# Mutating a minibinder against a histidine triad protein

The target is a histidine triad (HIT) protein from Pseudonocardiaceae.

Target sequence: MAELRRMPATTSSGECVFCAIGTGQAPAAFVHEDDDFVAIVDLRPVTTGHLLVLPRAHHADLASLPAPAGARMFTIAQALAAALRRTDLQCEAINLFLADGKAAGQEIPHVHLHVIPRFAGDGFVMNADWRVRTKEELTEVAAKVRAAR

Starting binder sequence: GKPVEVNPEEMKETAEDDLPEEDKKDFEKIKVLKAILRLENFKLKNGRIVPVAVFDVVYEVNGEEKTVLVKYGYDESELVKN

Backbone model:
Amino acid sequence: MAELRRMPATTSSGECVFCAIGTGQAPAAFVHEDDDFVAIVDLRPVTTGHLLVLPRAHHADLASLPAPAGARMFTIAQALAAALRRTDLQCEAINLFLADGKAAGQEIPHVHLHVIPRFAGDGFVMNADWRVRTKEELTEVAAKVRAAR
Amino acid sequence: GKPVEVNPEEMKETAEDDLPEEDKKDFEKIKVLKAILRLENFKLKNGRIVPVAVFDVVYEVNGEEKTVLVKYGYDESELVKN
């Protein structure tokens, strides 16, 4: 099985590559720039037009990301999704996706929100155990989540 | 955009599939010395021009220093030769 190819997470000096992109010290194709956020074209896209929205500031995960920053990232992603639908890519749908942690597939520890244009037959699928759960199973999980809040 | 030198210790697995076959046999002995990330435009077979991440990778194996070009994110069969 071919080894999963990964973008390097750091520069030769040990700096985060996404931080370097945010300060203009690494190459990227930008689609949005403001004082606190950038959005770039993903270099290993799921589909053509796959974008990443990220804060310029380094936040490794959701726990460290201030809630207002998360809200702003989502708003930028909404605008970019609308823009994608207006291009000649003929985008039919959008997935928003954020990997928080290695188990979710996060490779670079700098929060980034994926904006993925979708097309009929594009081959990207989520596969899981889709079994309908019992009322008891659902009630138990819900109680655990409420208690942990 | 401006090329950036990336952490060579993180490039070994990323470069694996682009290594010459003789060096893949010695993969465990390979040491990446330097890697430069840059963007380069390539033409797809459908005529679109896309930016491709390209790594200029310098590595050592069995006392010999070599280079390899890694094109990240696109299969070579999808690109028109420049």
């Amino acid at each position: 099985m071919a080894e999963l190819r990964r973008m390097p997470a750091t520069t030769s000096s040990g700096e985060c590559v996404f931080c370097a992109i945010g300060t203009g010290q690494a190459p990227a194709a930008f689609v949005h720039e403001d004082d606190d956020f950038v959005a770039i074209v993903d270099l290993r896209p799921v589909t053509t037009g796959h974008l990443l929205v990220l804060p310029r500031a380094h936040h490794a995960d959701l726990a460290s990301l201030p809630a207002p920053a998360g809200a702003r990232m989502f708003t930028i992603a909404q605008a970019l999704a609308a823009a994608l639908r207006r291009t000649d890519l003929q985008c039919e749908a959008i997935n928003l996706f954020l990997a928080d942690g290695k188990a979710a597939g996060q490779e670079i520890p700098h929060v980034h929100l994926h904006v993925i244009p979708r097309f009929a037959g594009d081959g990207f699928v989520m596969n899981a155990d889709w079994r309908v759960r019992t009322k008891e199973e659902l009630t138990e999980v819900a109680a655990k989540v409420r208690a942990a809040r | 955009g401006k090329p950036v030198e990336v952490n060579p210790e993180e490039m070994k697995e990323t470069a694996e599939d682009d290594l010459p076959e003789e060096d893949k046999k010695d993969f465990e002995k390979i040491k990446v010395l330097k890697a430069i990330l840059r963007l380069e435009n390539f033409k797809l077979k459908n005529g679109r021009i896309v930016p491709v991440a390209v790594f200029d990778v310098v590595y050592e194996v069995n006392g010999e220093e070599k280079t390899v070009l890694v094109k990240y994110g696109y299969d070579e069969s999808e690109l028109v030769k420049n």

Nothing here is measured: the structures and the effects on binding are all computed predictions.

1. The p.Val4Met/p.Glu5Tyr/p.Tyr72Trp mutant is built from the starting design and is predicted to be the weaker binder. Originally, binder Val4 rests against target Thr11, Ala26 and Pro27, binder Glu5 pairs backbones with target Ser12, and binder Tyr72 lies against target Arg5, Arg6, Met7 and Arg44. The mutant cannot be placed reliably on the target, and no single mutation can be blamed. The starting design remains the running best.

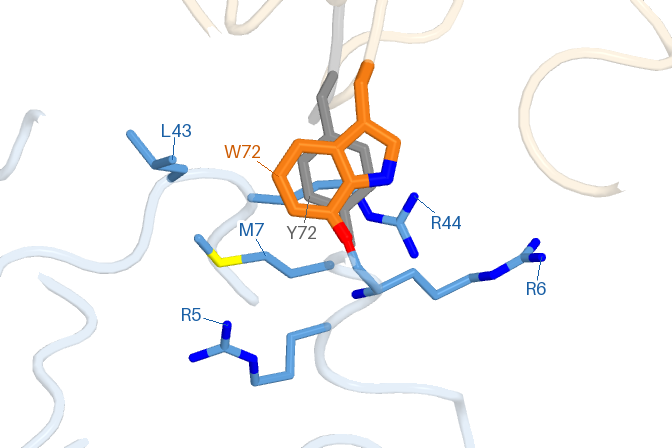
Binder p.Tyr72Trp beside target Arg5, Arg6, Met7 and Arg44, with the old side chain gray, the new one orange and target residues blue. Here and below, any dashes link polar atoms that lie close in one sampled model; the text goes by what most predictions agree on, which may be fewer bonds.

2. Bottom line on p.Asp18Tyr: greatly improved predicted binding. Asp18, in the binder's first helix, gives up a salt bridge to target Arg5, and the tyrosine finds no lasting partner. Binder Asp17 takes over the bridge and binder Leu39 reaches target Ala29, while some other contacts fade. The gain may come from this rearrangement, though the contacts do not explain its size. The mutant becomes the running best.

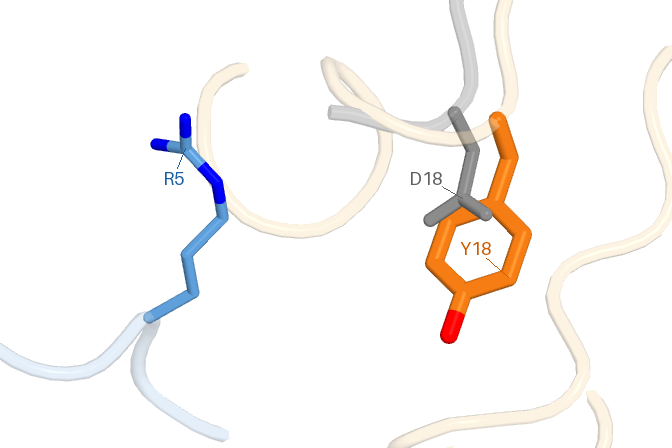
Binder p.Asp18Tyr with target Arg5.

3. Against the target, p.Asn7Tyr is predicted to perform far worse than the running best. Binder Asn7 sits in a loop, nestling against target Thr10 and hydrogen bonding to it through both backbone and side chain. With tyrosine, the model finds no dependable binding arrangement. A bulky ring probably cannot reproduce the close polar fit of a short amide.

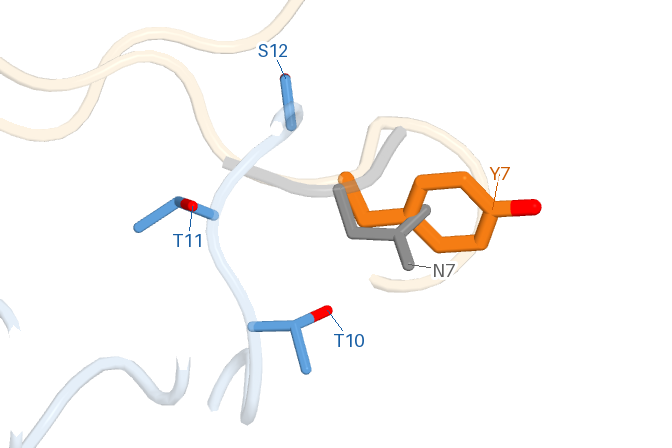
Binder p.Asn7Tyr with target Thr10, Thr11 and Ser12.

4. The model's guess is that p.Tyr72Ser sharply weakens binding. From the binder's third strand, Tyr72 lies against target Arg6, Met7 and Arg44, hydrogen bonding to Arg44 and the Arg5 backbone. Serine instead touches target Leu43 and bonds to its backbone, while binder Val4 and Leu39 lose some packing. A hydroxyl alone apparently cannot replace the ring's reach and broad surface.

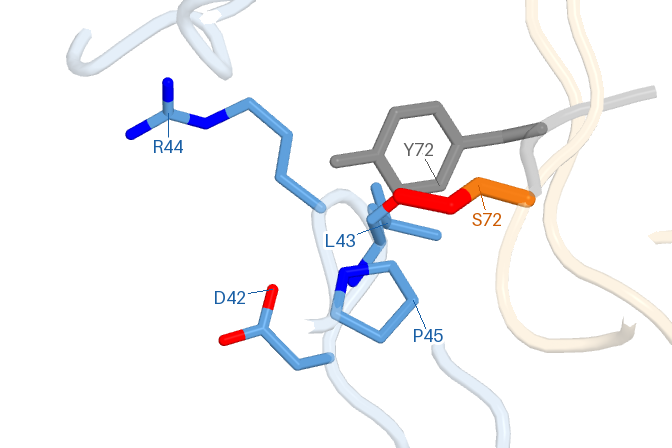
Binder p.Tyr72Ser with target Leu43, Arg44 and Pro45, the old binder superimposed on the new pose.

5. The predicted outcome for p.Glu10Trp, compared with the running best, is a large loss. Glu10, in the binder's first helix, touches target Pro8 and hydrogen bonds to the target's Ala9 and Thr10 backbone and Thr10 side chain. Tryptophan trades all this for contact with target Arg6. A carboxylate readily accepts hydrogen bonds from backbone amides and hydroxyls, so losing it is the likely cost.

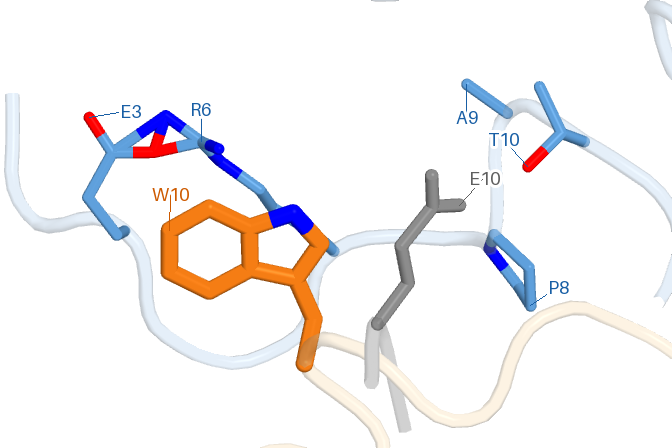
Binder p.Glu10Trp with target Arg6, Pro8, Ala9 and Thr10.

6. The model says p.Leu37Met strengthens the interface. Leu37, on the binder's first strand, only grazes target Pro27, whereas methionine settles against it. The longer, unbranched side chain plausibly closes a small gap while keeping the contact nonpolar. The mutation joins p.Asp18Tyr in the running best.

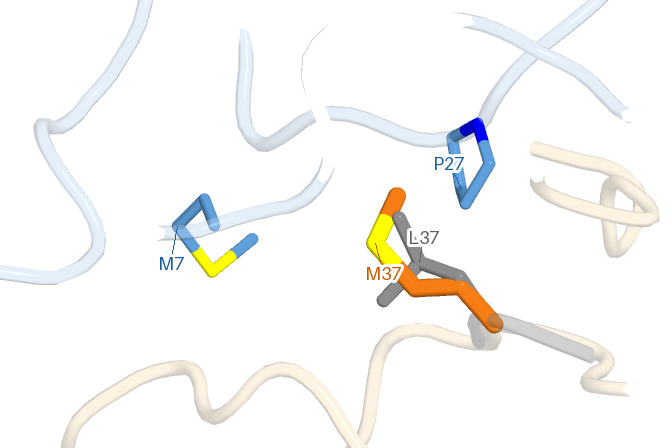
Binder p.Leu37Met with target Met7 and Pro27.

7. Built from this running best, p.Glu10Arg is predicted to be a much weaker binder. The hydrogen bonds to target Ala9 and Thr10 vanish, and the new arginine lies against target Arg6, bringing positive charges together. Binder Glu16 also loses a salt bridge to target Arg5. Repulsion may add to the damage, but the tryptophan mutant suggests that removing the glutamate is costly enough.

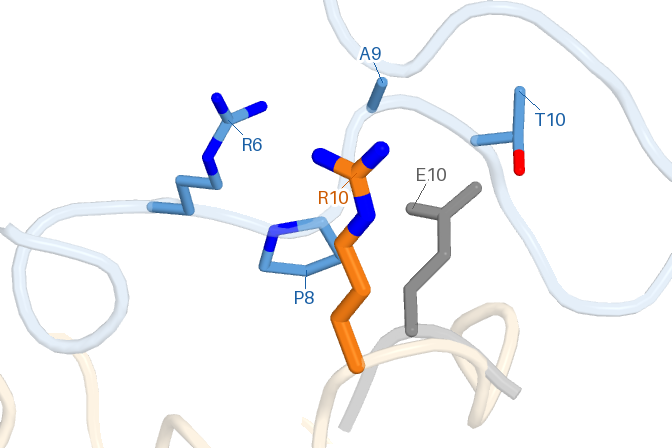
Binder p.Glu10Arg with target Arg6, Pro8, Ala9 and Thr10.

8. Bottom line on p.Pro3Asn: predicted binding is essentially unaffected. The binder's loop proline only brushes target Gln25, and asparagine makes similarly faint contact with target Gln25 and Pro27. Binder Ala53 picks up target Met7 without evident benefit. Position 3 seems peripheral, and the running best keeps its proline.

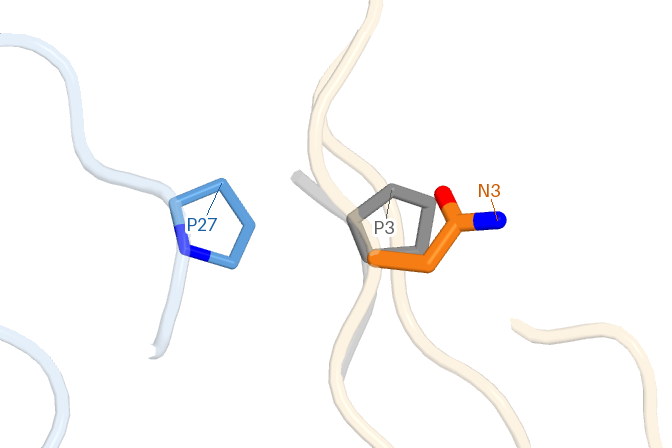
Binder p.Pro3Asn with target Pro27.

9. Against the target, p.Tyr18Asp/p.Asn46Ser/p.Arg48Phe is expected to perform better than the running best. The restored binder Asp18 regains its salt bridge to target Arg5, while loop position 46 has no stable target contact before or after. On the binder's second strand, Phe48 lies against target Asp88 and Leu89, which arginine only skimmed. Binder Met37 also gains target Met7. An aromatic ring suits a leucine neighbor, but the credit cannot be divided. All three mutations are carried forward.

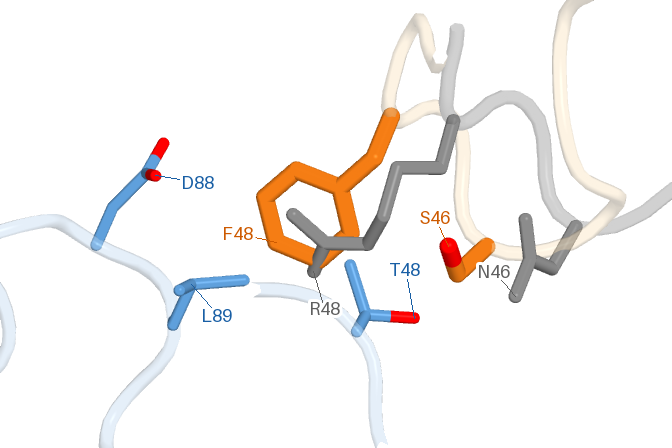
Binder p.Asn46Ser/p.Arg48Phe with target Thr48, Asp88 and Leu89.

10. The expectation is that p.Gly73Lys weakens binding. Gly73, in a binder loop, lightly touches target Leu43, Arg44 and Pro45, but lysine holds no contact. Elsewhere, binder Thr14, Met37 and Ala53 lose contacts with target Arg5, Met7 and Leu43, respectively. Glycine's small size or backbone freedom may help the surrounding interface seat properly.

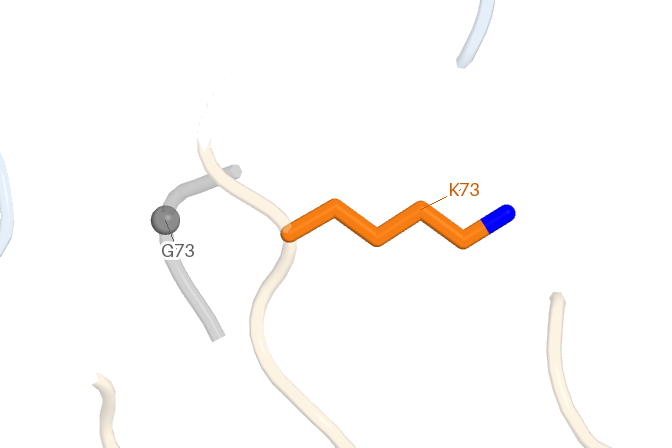
Binder p.Gly73Lys, with the old binder superimposed on the new pose.

11. For p.Tyr74Ile, the computed outcome relative to the running best is a loss. Binder Tyr74, in the same loop, leans on target Pro45, and isoleucine does not maintain that contact. Aromatic faces pair well with proline rings, which probably favors tyrosine here. A new contact between binder Phe48 and target Thr48 does not make up the difference.

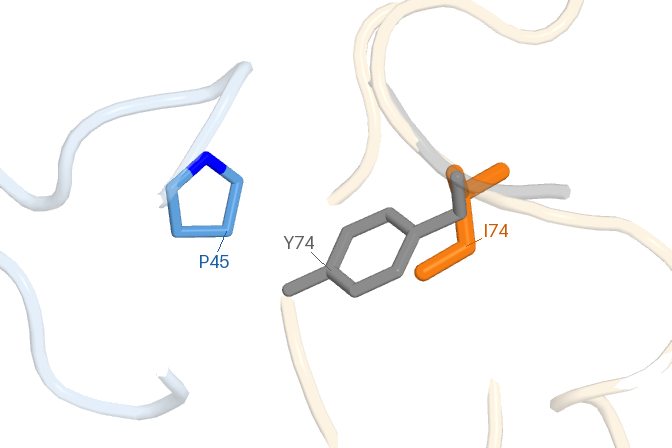
Binder p.Tyr74Ile with target Pro45.

12. The model says p.Val4Tyr greatly weakens the interface. Tyrosine touches the same target residues as valine: Thr11, Ala26 and Pro27. However, binder Glu5 loses its packing against target Ser12, and binder Ala53 parts from target Leu43. The larger ring may disturb a snug fit, although these modest changes do not fully explain so large a drop.

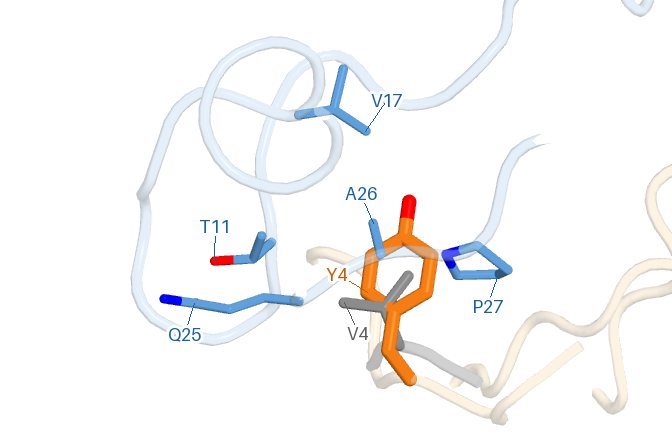
Binder p.Val4Tyr with target Thr11, Ala26 and Pro27.

13. The p.Glu5Asp mutant, made from the running best, is predicted to bind about as strongly. The shorter side chain no longer rests on target Ser12, but the backbone hydrogen bond to that residue survives. The main chain therefore seems to do the useful work at this loop position. The running best retains Glu5.

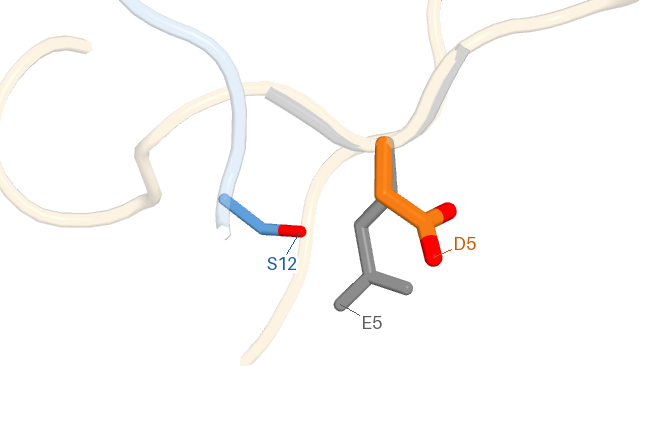
Binder p.Glu5Asp with target Ser12.

14. Bottom line on p.Met37Tyr: no real change in predicted binding. Tyrosine keeps methionine's contacts with target Met7 and Pro27, reaches target Leu43 and hydrogen bonds to the Pro27 backbone. Meanwhile, binder Val4 loses target Thr11 and Pro27. Gains at one position may be cancelled by losses at another that shares the same patch. Met37 stays.

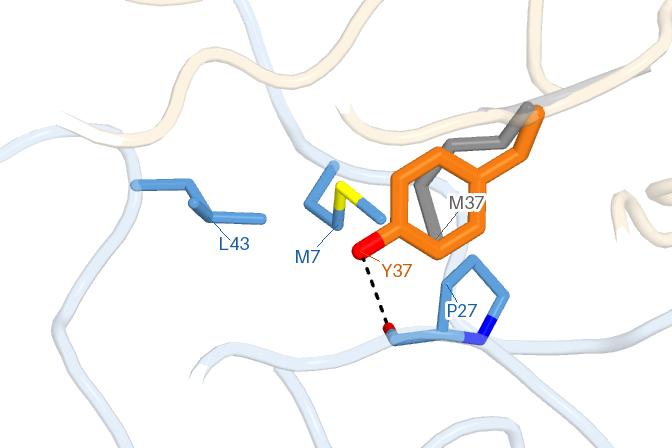
Binder p.Met37Tyr with target Met7, Pro27 and Leu43.

15. Against the target, p.Glu10Lys is modelled as performing worse than the running best. Lysine forms no persistent contact in place of glutamate's hold on target Pro8, Ala9 and Thr10. Like tryptophan and arginine, its side chain donates hydrogen bonds, and this site appears to need an acceptor.

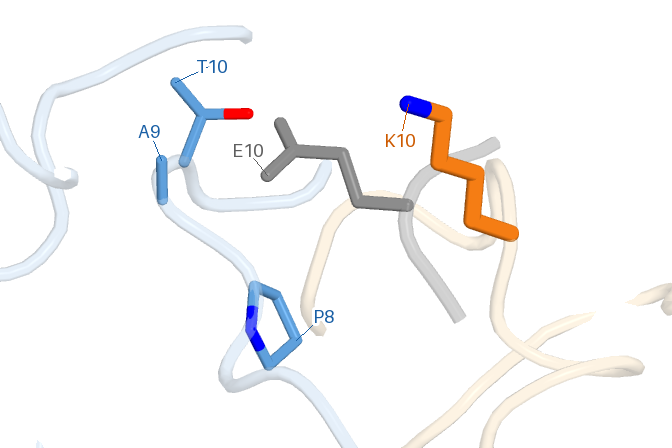
Binder p.Glu10Lys with target Pro8, Ala9 and Thr10.

16. The model's guess is that p.Met11Trp leaves binding about unchanged. Either side chain reaches from the binder's first helix to target Pro8. Nearby, binder Thr14 exchanges a backbone hydrogen bond to target Arg5 for packing against target Arg5 and Arg6, and binder Glu10 loses packing against target Ala9. Extra nonpolar bulk seems tolerated but unrewarded, and Met11 is kept.

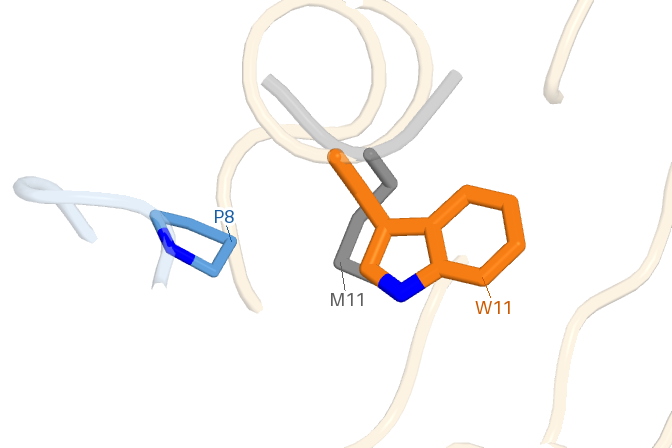
Binder p.Met11Trp with target Pro8.

17. With the running best as the comparison, the predicted outcome for p.Pro51Val is a large loss. Pro51, on the binder's second strand, fits against target Ala29, Val41 and Leu43, of which valine retains only Ala29. Target Arg5 also switches its salt bridging from binder Asp18 to Glu16 and Asp17. Since proline and valine are both nonpolar, the ring's shape or backbone constraint probably matters.

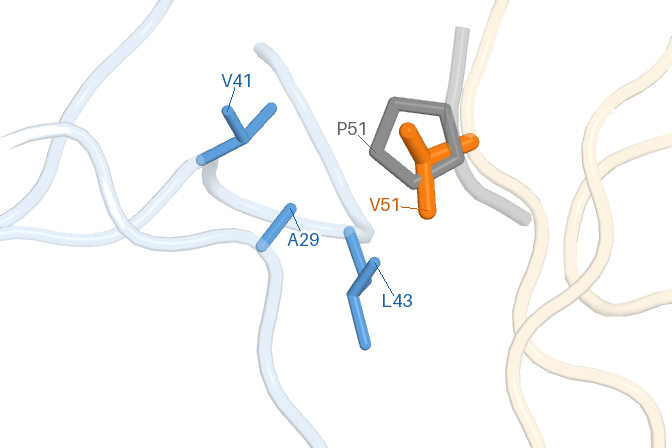
Binder p.Pro51Val with target Ala29, Val41 and Leu43.

18. The model says p.Lys2Phe/p.Glu16Ile/p.Met37Trp weakens the interface. Binder Lys2, in a loop, hydrogen bonds to target Gln25, which phenylalanine merely grazes. Helix position 16 has no lasting contact either way. Binder Trp37 keeps target Met7 and Pro27 and adds Val17, Ile21, Ala26 and Leu43, yet the wider contact does not rescue the mutant. The lost hydrogen bond or crowding by tryptophan could contribute, but the mutations' effects cannot be separated.

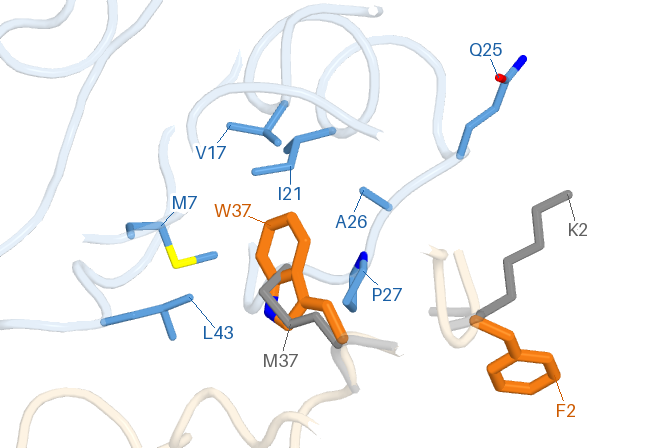
Binder p.Lys2Phe/p.Met37Trp with target Met7, Val17, Ile21, Gln25, Pro27 and Leu43.

The best design overall is mutant 9, which is predicted to bind far better than the start and has a confidently modelled interface. Because position 18 returns to aspartate, its net change is p.Leu37Met/p.Asn46Ser/p.Arg48Phe.

Final binder sequence: GKPVEVNPEEMKETAEDDLPEEDKKDFEKIKVLKAIMRLENFKLKSGFIVPVAVFDVVYEVNGEEKTVLVKYGYDESELVKN

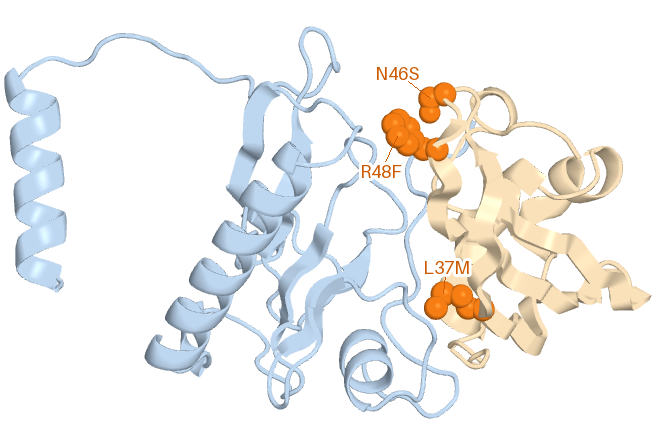
The final complex, with the target pale blue, the binder pale orange and side chains that differ from the start shown as orange spheres.

Along the target's N-terminal loop, the predictions favor a precise polar fit: asparagine at binder position 7 and glutamate at 10 for hydrogen bonds around target Thr10, and backbone pairing from position 5 to target Ser12. They also favor tyrosine at 72, which spans that loop and target Arg44. An acidic residue in the binder's first helix pairs with target Arg5 in every running best, but the best choice at 18 is unsettled, since tyrosine helps alone and aspartate returns within an improved triple mutant.

On the target's nonpolar surfaces, the predictions favor matching shapes. That means compact valine at binder position 4 and methionine at 37 against target Pro27, proline at 51 against target Ala29, Val41 and Leu43, and glycine at 73 followed by tyrosine at 74 near target Pro45. Phenylalanine at 48, beside target Leu89, is promising but untested alone. Tyrosine at 37 and tryptophan at 11 are tolerated without gain. The changes to avoid, according to the predictions, are large rings at 4 and 7, aromatic or positive residues at 10, lysine at 73, and giving up the rings at 51, 72 and 74.